The starting design is a 63-residue minibinder, two helices joined by a long loop, set against an antibiotic biosynthesis monooxygenase from Legionella busanensis. Its first helix lies along a target helix, its loop reaches toward the target's N-terminal end, and its second helix ends in an aromatic tail nestled among hydrophobic target side chains. All structures and binding effects here are computed, not measured.

Target sequence: MTLLHISLRDRRQSLILLTLSLTRGKRVNYPRLIFNESVREGNFMSKPYTVIVILEAKLGKESELESALKAVVEPSRLEKTCLEYRLHKSIENPAQFILFENWESREKHQEHFEKSYIIELGRKLESLLNKPYQAIFASELP

Starting design: SESEEKEERDRLIDLLEELIKRLKARLAGEDDSPDNPFYDFTPEQLEEGPAIVREGMSLFFAF

Predicted structure:
Amino acid sequence: MTLLHISLRDRRQSLILLTLSLTRGKRVNYPRLIFNESVREGNFMSKPYTVIVILEAKLGKESELESALKAVVEPSRLEKTCLEYRLHKSIENPAQFILFENWESREKHQEHFEKSYIIELGRKLESLLNKPYQAIFASELP
Amino acid sequence: SESEEKEERDRLIDLLEELIKRLKARLAGEDDSPDNPFYDFTPEQLEEGPAIVREGMSLFFAF
């Protein structure tokens, strides 16, 4: 990999740029804010971080998508920082599935992405989904 | 996207997974070799590494 042959500064910048290129042209000003954790909204760090994911299977892939999603439910619930991880099937659309999740914080939810079963799910979804999944991020109101 | 290549997405996922593994090994003192991408990182850079990689993962995963 070319990352092994570049300077320390360039390696860090390449890591940032590489990870951000996955969003296909979505760009955010990163360099100065990535390392300033104190700028984050502290009030939200103490409240549940809610994630709602809506997934729609390709025609004929409904059962396979269901099985793939079911496989990550119990492992996710066992993560210490996972407060809720619940899979639902849409009543009105048998191809649509919904994950309802609560995490101790945004940062703890991001640690979840390091899990092999999540990465494997991500690889499987490309062939199972009719369209890109939707994700909604929320903070509970008092 | 619609006609975008699954191969490139899978390659980027593989790279992120490898970077996570190599960073964890470097932080644990289990891989001090010059071949580790984080070999020359200062302690401060190593402390920041996990947050950077996880932020990158969040542009890719949400579930």

## Design 1: the tail

What does Phe61Met do?

Result: Computed binding goes down. Phe61 rests on the target's Phe113, Ile119 and Gly122; methionine trades Gly122 for Ile118 as the binder shifts. This patch may prefer a flat ring to a flexible chain.

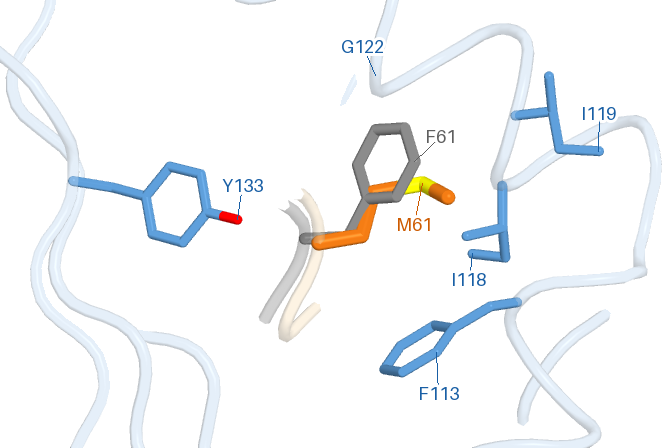
Phe61Met near target Phe113, Ile118 and Ile119, with the old side chain gray, the new orange and the target's residues blue. Only one of the repeated predictions is pictured each time, with dashes for its possible hydrogen bonds; only those that persist from model to model count as bonds in the text.

## Design 2: N-terminus and second helix

How does Ser1Arg/Val53Gln/Arg54Lys fare?

Result: Predicted binding is sharply reduced, with no reliable pose. Only Arg54 had steady contacts, lying against the target's Gln110 and Glu111 and pairing with Glu114. Lysine keeps the charge, and no single cause can be identified.

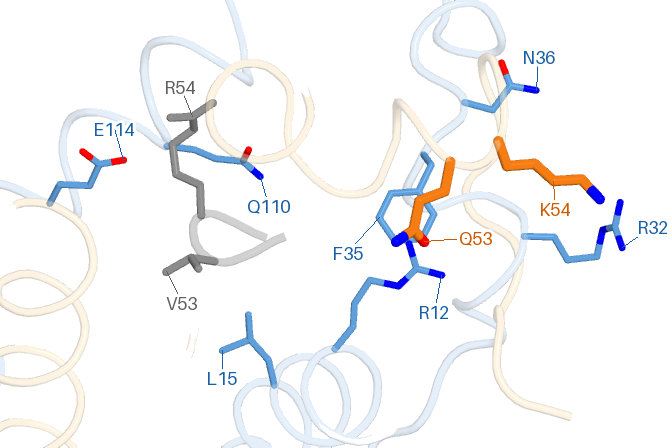
Arg54Lys and Val53Gln, overlaid on the earlier pose, near target Gln110 and Glu114.

## Design 3: loop and second helix

What happens with Phe41Trp/Leu59Glu?

Result: The pair is predicted to strengthen binding and becomes the running best. As the binder shifts, residue 41 leaves the target's Arg12 to pack on Leu22 and hydrogen-bond to its backbone, something phenylalanine's ring cannot do. Residue 59 moves from the target's Thr23 to Arg12. Either replacement could be responsible.

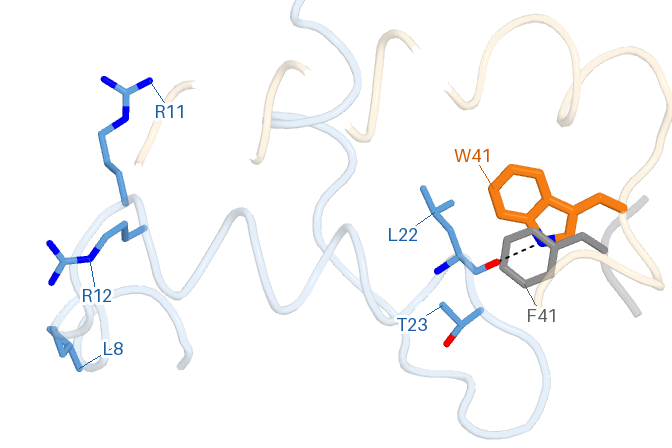
Phe41Trp with target Arg12, Leu22 and Thr23.

## Design 4: first helix

Does Ile20Met change anything?

Result: Computed binding goes up, and Met20 is carried forward. Both side chains lie against the target's Glu114, so the contacts don't explain the gain. Unbranched methionine may suit the helix, or the shifted pose, better.

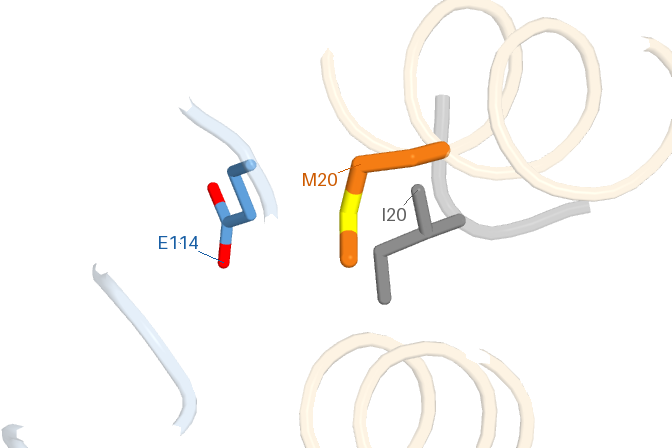
Ile20Met beside target Glu114.

## Design 5: the tail

What comes of Ala62Gly?

Result: It is predicted to bind more weakly. Ala62 packs on the target's Tyr133 and Phe137, and its backbone hydrogen-bonds to His109 and Tyr133. Glycine keeps only the bond to Tyr133. The methyl group probably both fills space and steadies the tail.

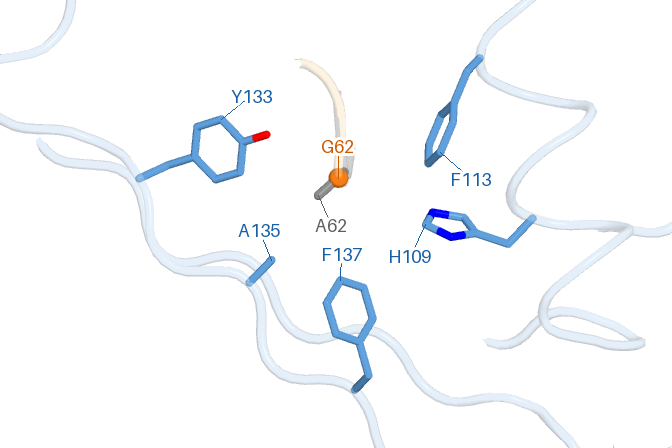
Ala62Gly with target His109, Tyr133 and Phe137.

## Design 6: loop and second helix

How does Pro34Glu/Met57Arg/Glu59Leu compare?

Result: Computed binding falls steeply, and the binder cannot be placed with confidence. Previously, Pro34's backbone bonded to the target's Arg12, Met57 lay on Phe113, and Glu59 had settled against Thr23. Putting a charge beside Phe113 is a plausible cost, though untested alone.

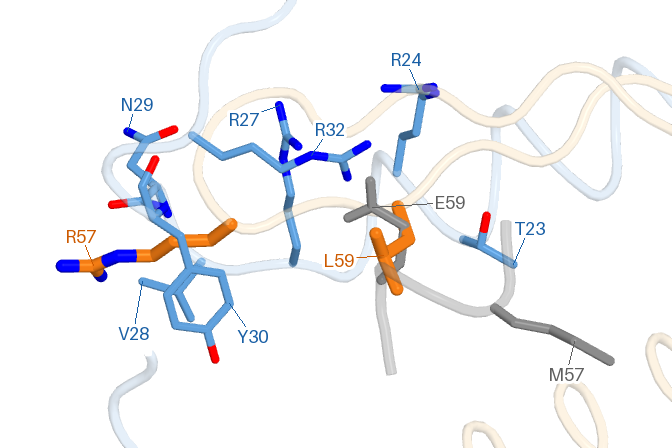
Glu59Leu and Met57Arg, overlaid on the earlier pose, near target Thr23, Arg24 and Arg27.

## Design 7: first helix

What is the effect of Lys24Asp?

Result: This is expected to be a much weaker binder. Lys24 forms a salt bridge with the target's Glu114, whereas aspartate brings two negative charges together. Repulsion in place of attraction likely outweighs the packing gained elsewhere.

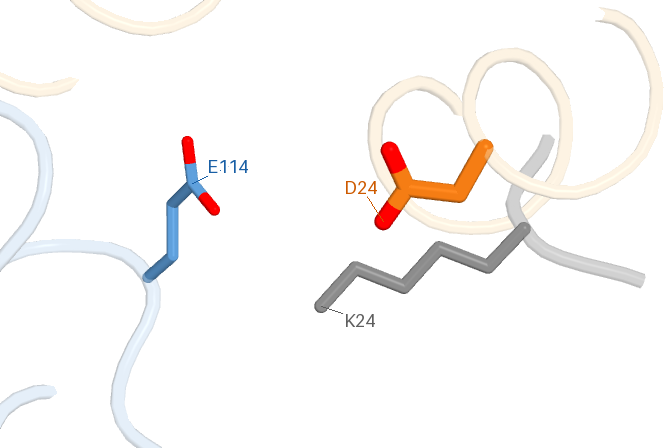
Lys24Asp beside target Glu114.

## Design 8: both helices

Where does Asp14Gln/Arg54Ser lead?

Result: Predicted binding is greatly reduced, and the pose is uncertain. Asp14 had paired with the target's Arg123, and Arg54 with Glu114. Neither neutral replacement can form a salt bridge, and serine offers little packing surface, but their effects cannot be separated.

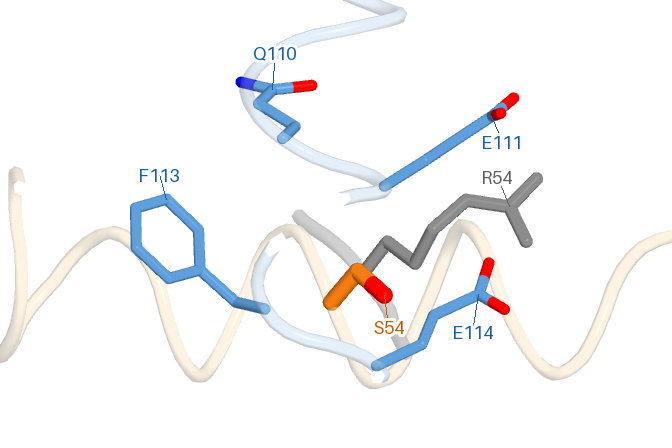
Arg54Ser with target Gln110, Glu111 and Glu114.

## Design 9: both helices

What about Leu12Glu/Glu55Tyr?

Result: The pair is predicted to weaken binding considerably. Residue 12, previously without a steady partner, gains a salt bridge to the target's Arg12. Residue 55 gives up its salt bridge to the target's Arg106 and hydrogen bond to Gln110, resting instead on that chain's Leu15. The new contacts seem a poor exchange.

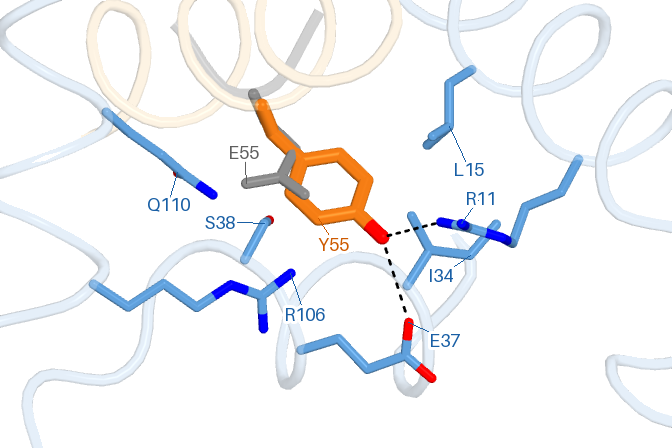
Glu55Tyr with target Leu15, Arg106 and Gln110.

## Design 10: second helix

What does Glu55Lys do?

Result: Computed binding goes down. The binder shifts, and lysine pairs with the target's Glu37 instead of Arg106 and Gln110. Both replacements at position 55 lose those two partners, suggesting that an acid belongs here.

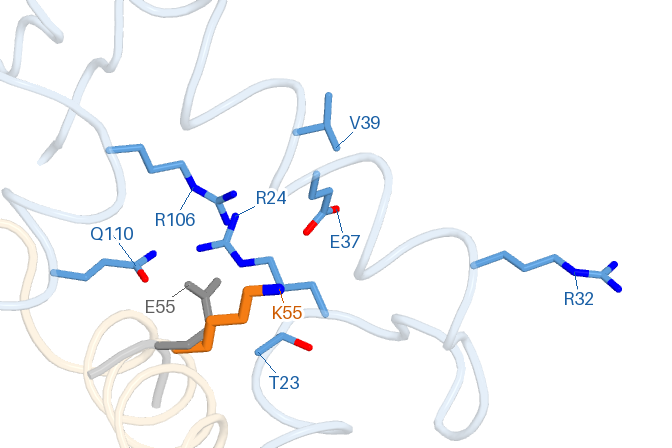
Glu55Lys with target Glu37, Arg106 and Gln110.

## Design 11: first helix

How does Leu12Gln fare?

Result: Predicted binding is essentially unchanged, and Leu12 stays. Glutamine picks up a contact with the target's Ile16 to no evident benefit. This tolerance hints that position 55 mattered more in design 9, although glutamine lacks glutamate's charge.

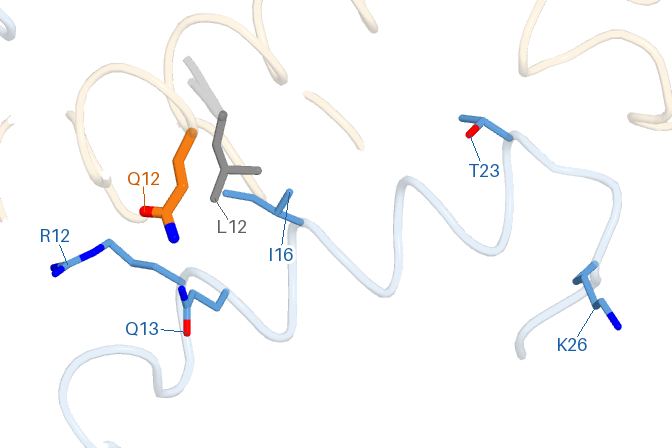
Leu12Gln with target Arg12 and Ile16.

## Design 12: the loop

What follows from Pro37Asn/Asp40Met?

Result: Computed binding drops markedly, with no dependable placement. Pro37 only grazed the target's Arg12 and Ile16, while Asp40 lay against its Arg9. Losing proline's rigidity, or an acid near arginines, could each be to blame.

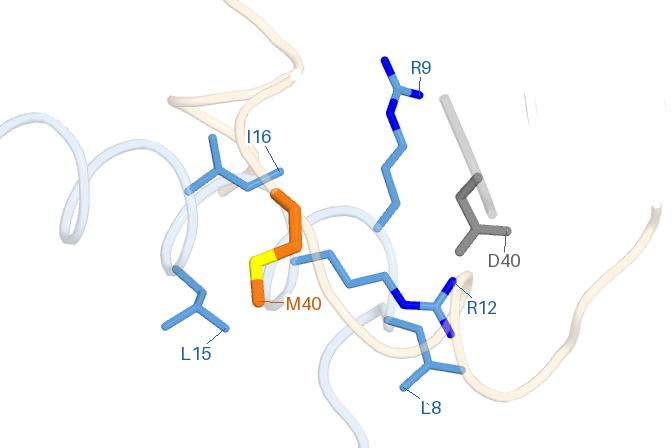
Asp40Met, overlaid on the earlier pose, near target Arg9 and Arg12.

## Design 13: the loop

Does Asp40Glu make a difference?

Result: Computed binding holds about level, so Asp40 remains. The longer acid leaves the target's Arg9 for a salt bridge with Arg12, and the shifted binder also pairs its Glu2 with the target's Lys58. Either acid appears acceptable, and extra salt bridges need not add up to a gain.

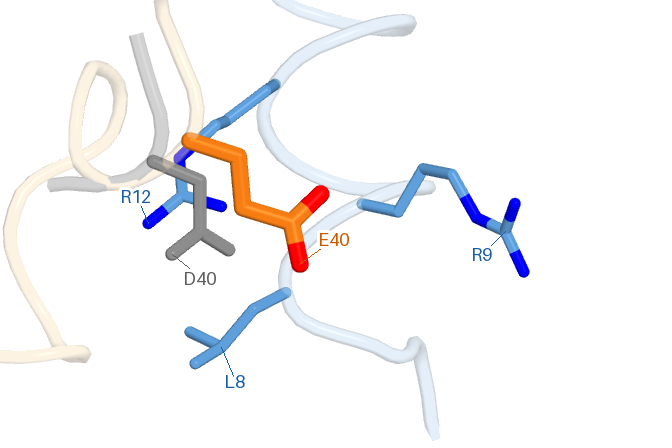
Asp40Glu with target Arg9 and Arg12.

## Design 14: first helix

What happens with Asp14Glu/Met20Lys?

Result: It is predicted to bind far more weakly. Glu14 loses aspartate's salt bridge to the target's Arg123. Lys20 touches the target's Glu114 without forming one, and the binder's Lys24 loses its own bridge there. In the shifted pose, the binder's Asp10 also approaches the target's like-charged Glu126. Suitable charges apparently need suitable geometry too.

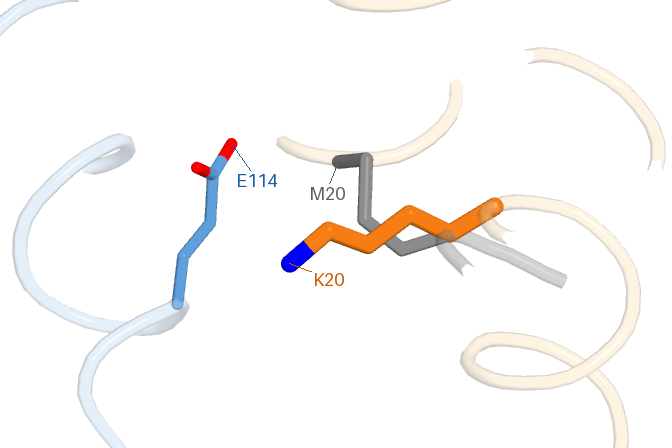
Met20Lys beside target Glu114.

## Design 15: both helices

How does Asp10Glu/Gln45Asn compare?

Result: Predicted binding is strongly reduced, and no trustworthy pose emerges. Asp10 only brushed the target's Arg123 and Gln45 had no steady partner, so the contacts leave this result unexplained.

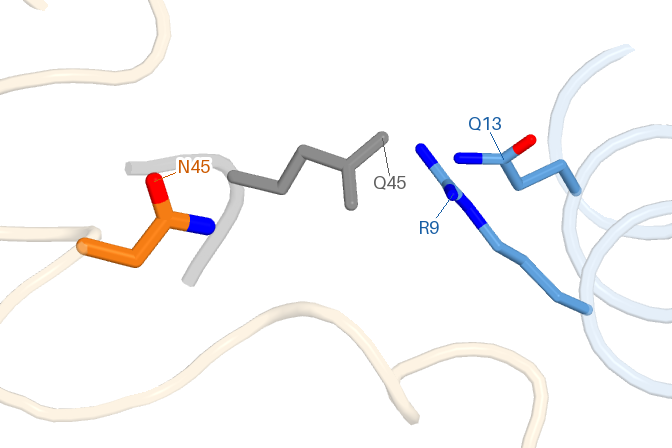
Gln45Asn, overlaid on the earlier pose, near target Arg9 and Gln13.

## Design 16: both helices and the loop

What comes of Glu17Gln/Pro34Glu/Arg54His?

Result: Predicted binding is improved, making this the running best. Gln17 and His54 keep their packing and turn salt bridges into hydrogen bonds, with the target's Arg123 and Glu114 respectively. Glu34 preserves the backbone bond to the target's Arg12, and the binder's Asp40 gains a salt bridge to the target's Arg9.

None earns the credit alone. Still, position 54 evidently need not be arginine, and Pro34Glu, also present in design 6, is not disruptive in every setting.

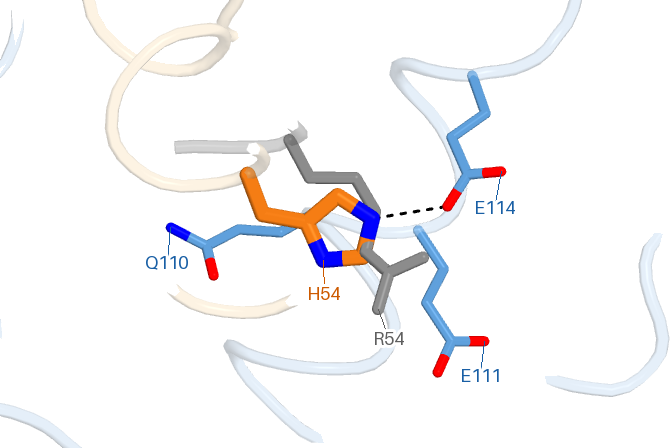
Arg54His with target Gln110, Glu111 and Glu114.

## Design 17: the tail

What is the effect of Phe63Ser?

Result: Computed binding plunges, leaving the pose in doubt. Phe63 fills a pocket lined by the target's Val53, Ile118, Leu121, Gly122, Leu125 and Tyr133, with its backbone bonded to His112. Small, polar serine presumably leaves that pocket empty.

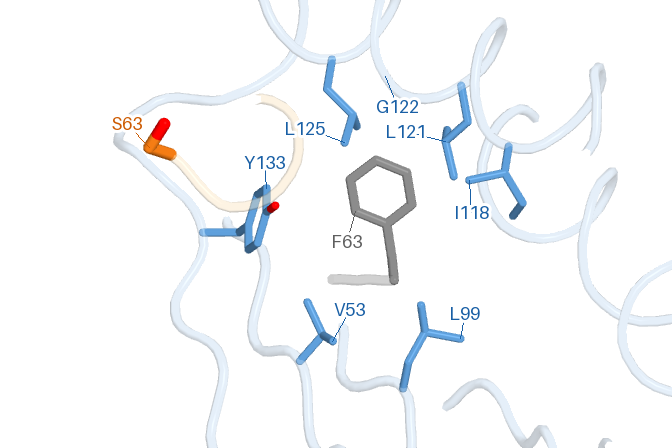
Phe63Ser, overlaid on the earlier pose, among target Val53, Ile118, Leu121, Leu125 and Tyr133.

## Design 18: both helices and the tail

Where does Leu15His/Ser58Ile/Phe61Ile lead?

Result: A far weaker binder is expected, with no convincing pose. The binder's Leu15 had packed on the target's Leu15 and Leu18, Ser58 skimmed Gln110 and Phe113, and Phe61 covered Phe113, Ile118 and Ile119. Losing the ring echoes design 1, but the other replacements may contribute.

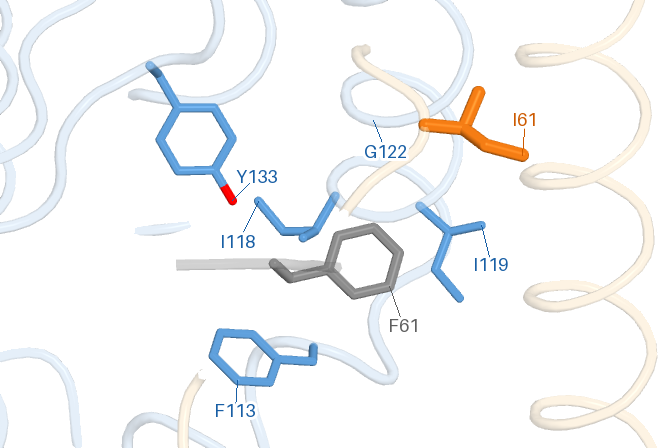
Phe61Ile, overlaid on the earlier pose, near target Phe113, Ile118 and Ile119.

## What this target wants

The best overall is design 16, carrying Glu17Gln/Ile20Met/Pro34Glu/Phe41Trp/Arg54His/Leu59Glu. It is predicted to bind much more tightly than the start, with a confidently modelled interface.

Final design: SESEEKEERDRLIDLLQELMKRLKARLAGEDDSEDNPFYDWTPEQLEEGPAIVHEGMSEFFAF

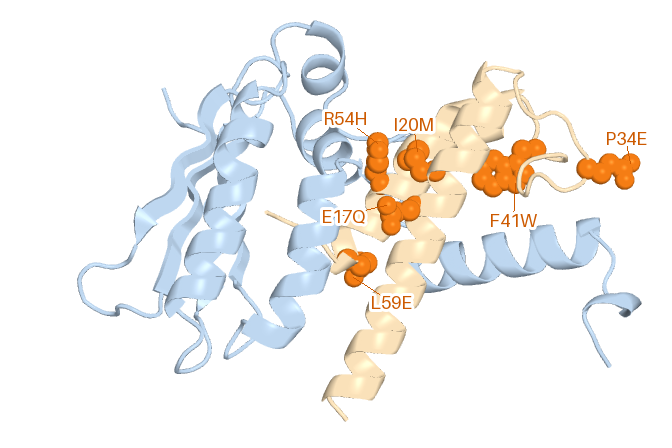
The final complex, with the target pale blue, the binder pale orange and side chains that differ from the start as orange spheres.

The predictions favor keeping the binder's tail intact: a large hydrophobic ring at 63 for the pocket, alanine at 62 against the target's Tyr133 and Phe137, and phenylalanine at 61 over its Phe113. They also favor a positive residue at 24 facing the target's Glu114, an acid at 55 facing Arg106, and methionine over isoleucine at 20.

Evidence from combined replacements is less direct. It supports Asp14 opposite the target's Arg123, an acid at 40 near its Arg9 and Arg12, and nonpolar side chains at binder positions 15 and 57. Trp41 with Glu59, and Gln17 with Glu34 and His54, are favored only as groups.

The models argue against shrinking the tail's side chains, reversing the charge at 24 or 55, or assuming that a similar side chain or an added salt bridge will preserve predicted binding.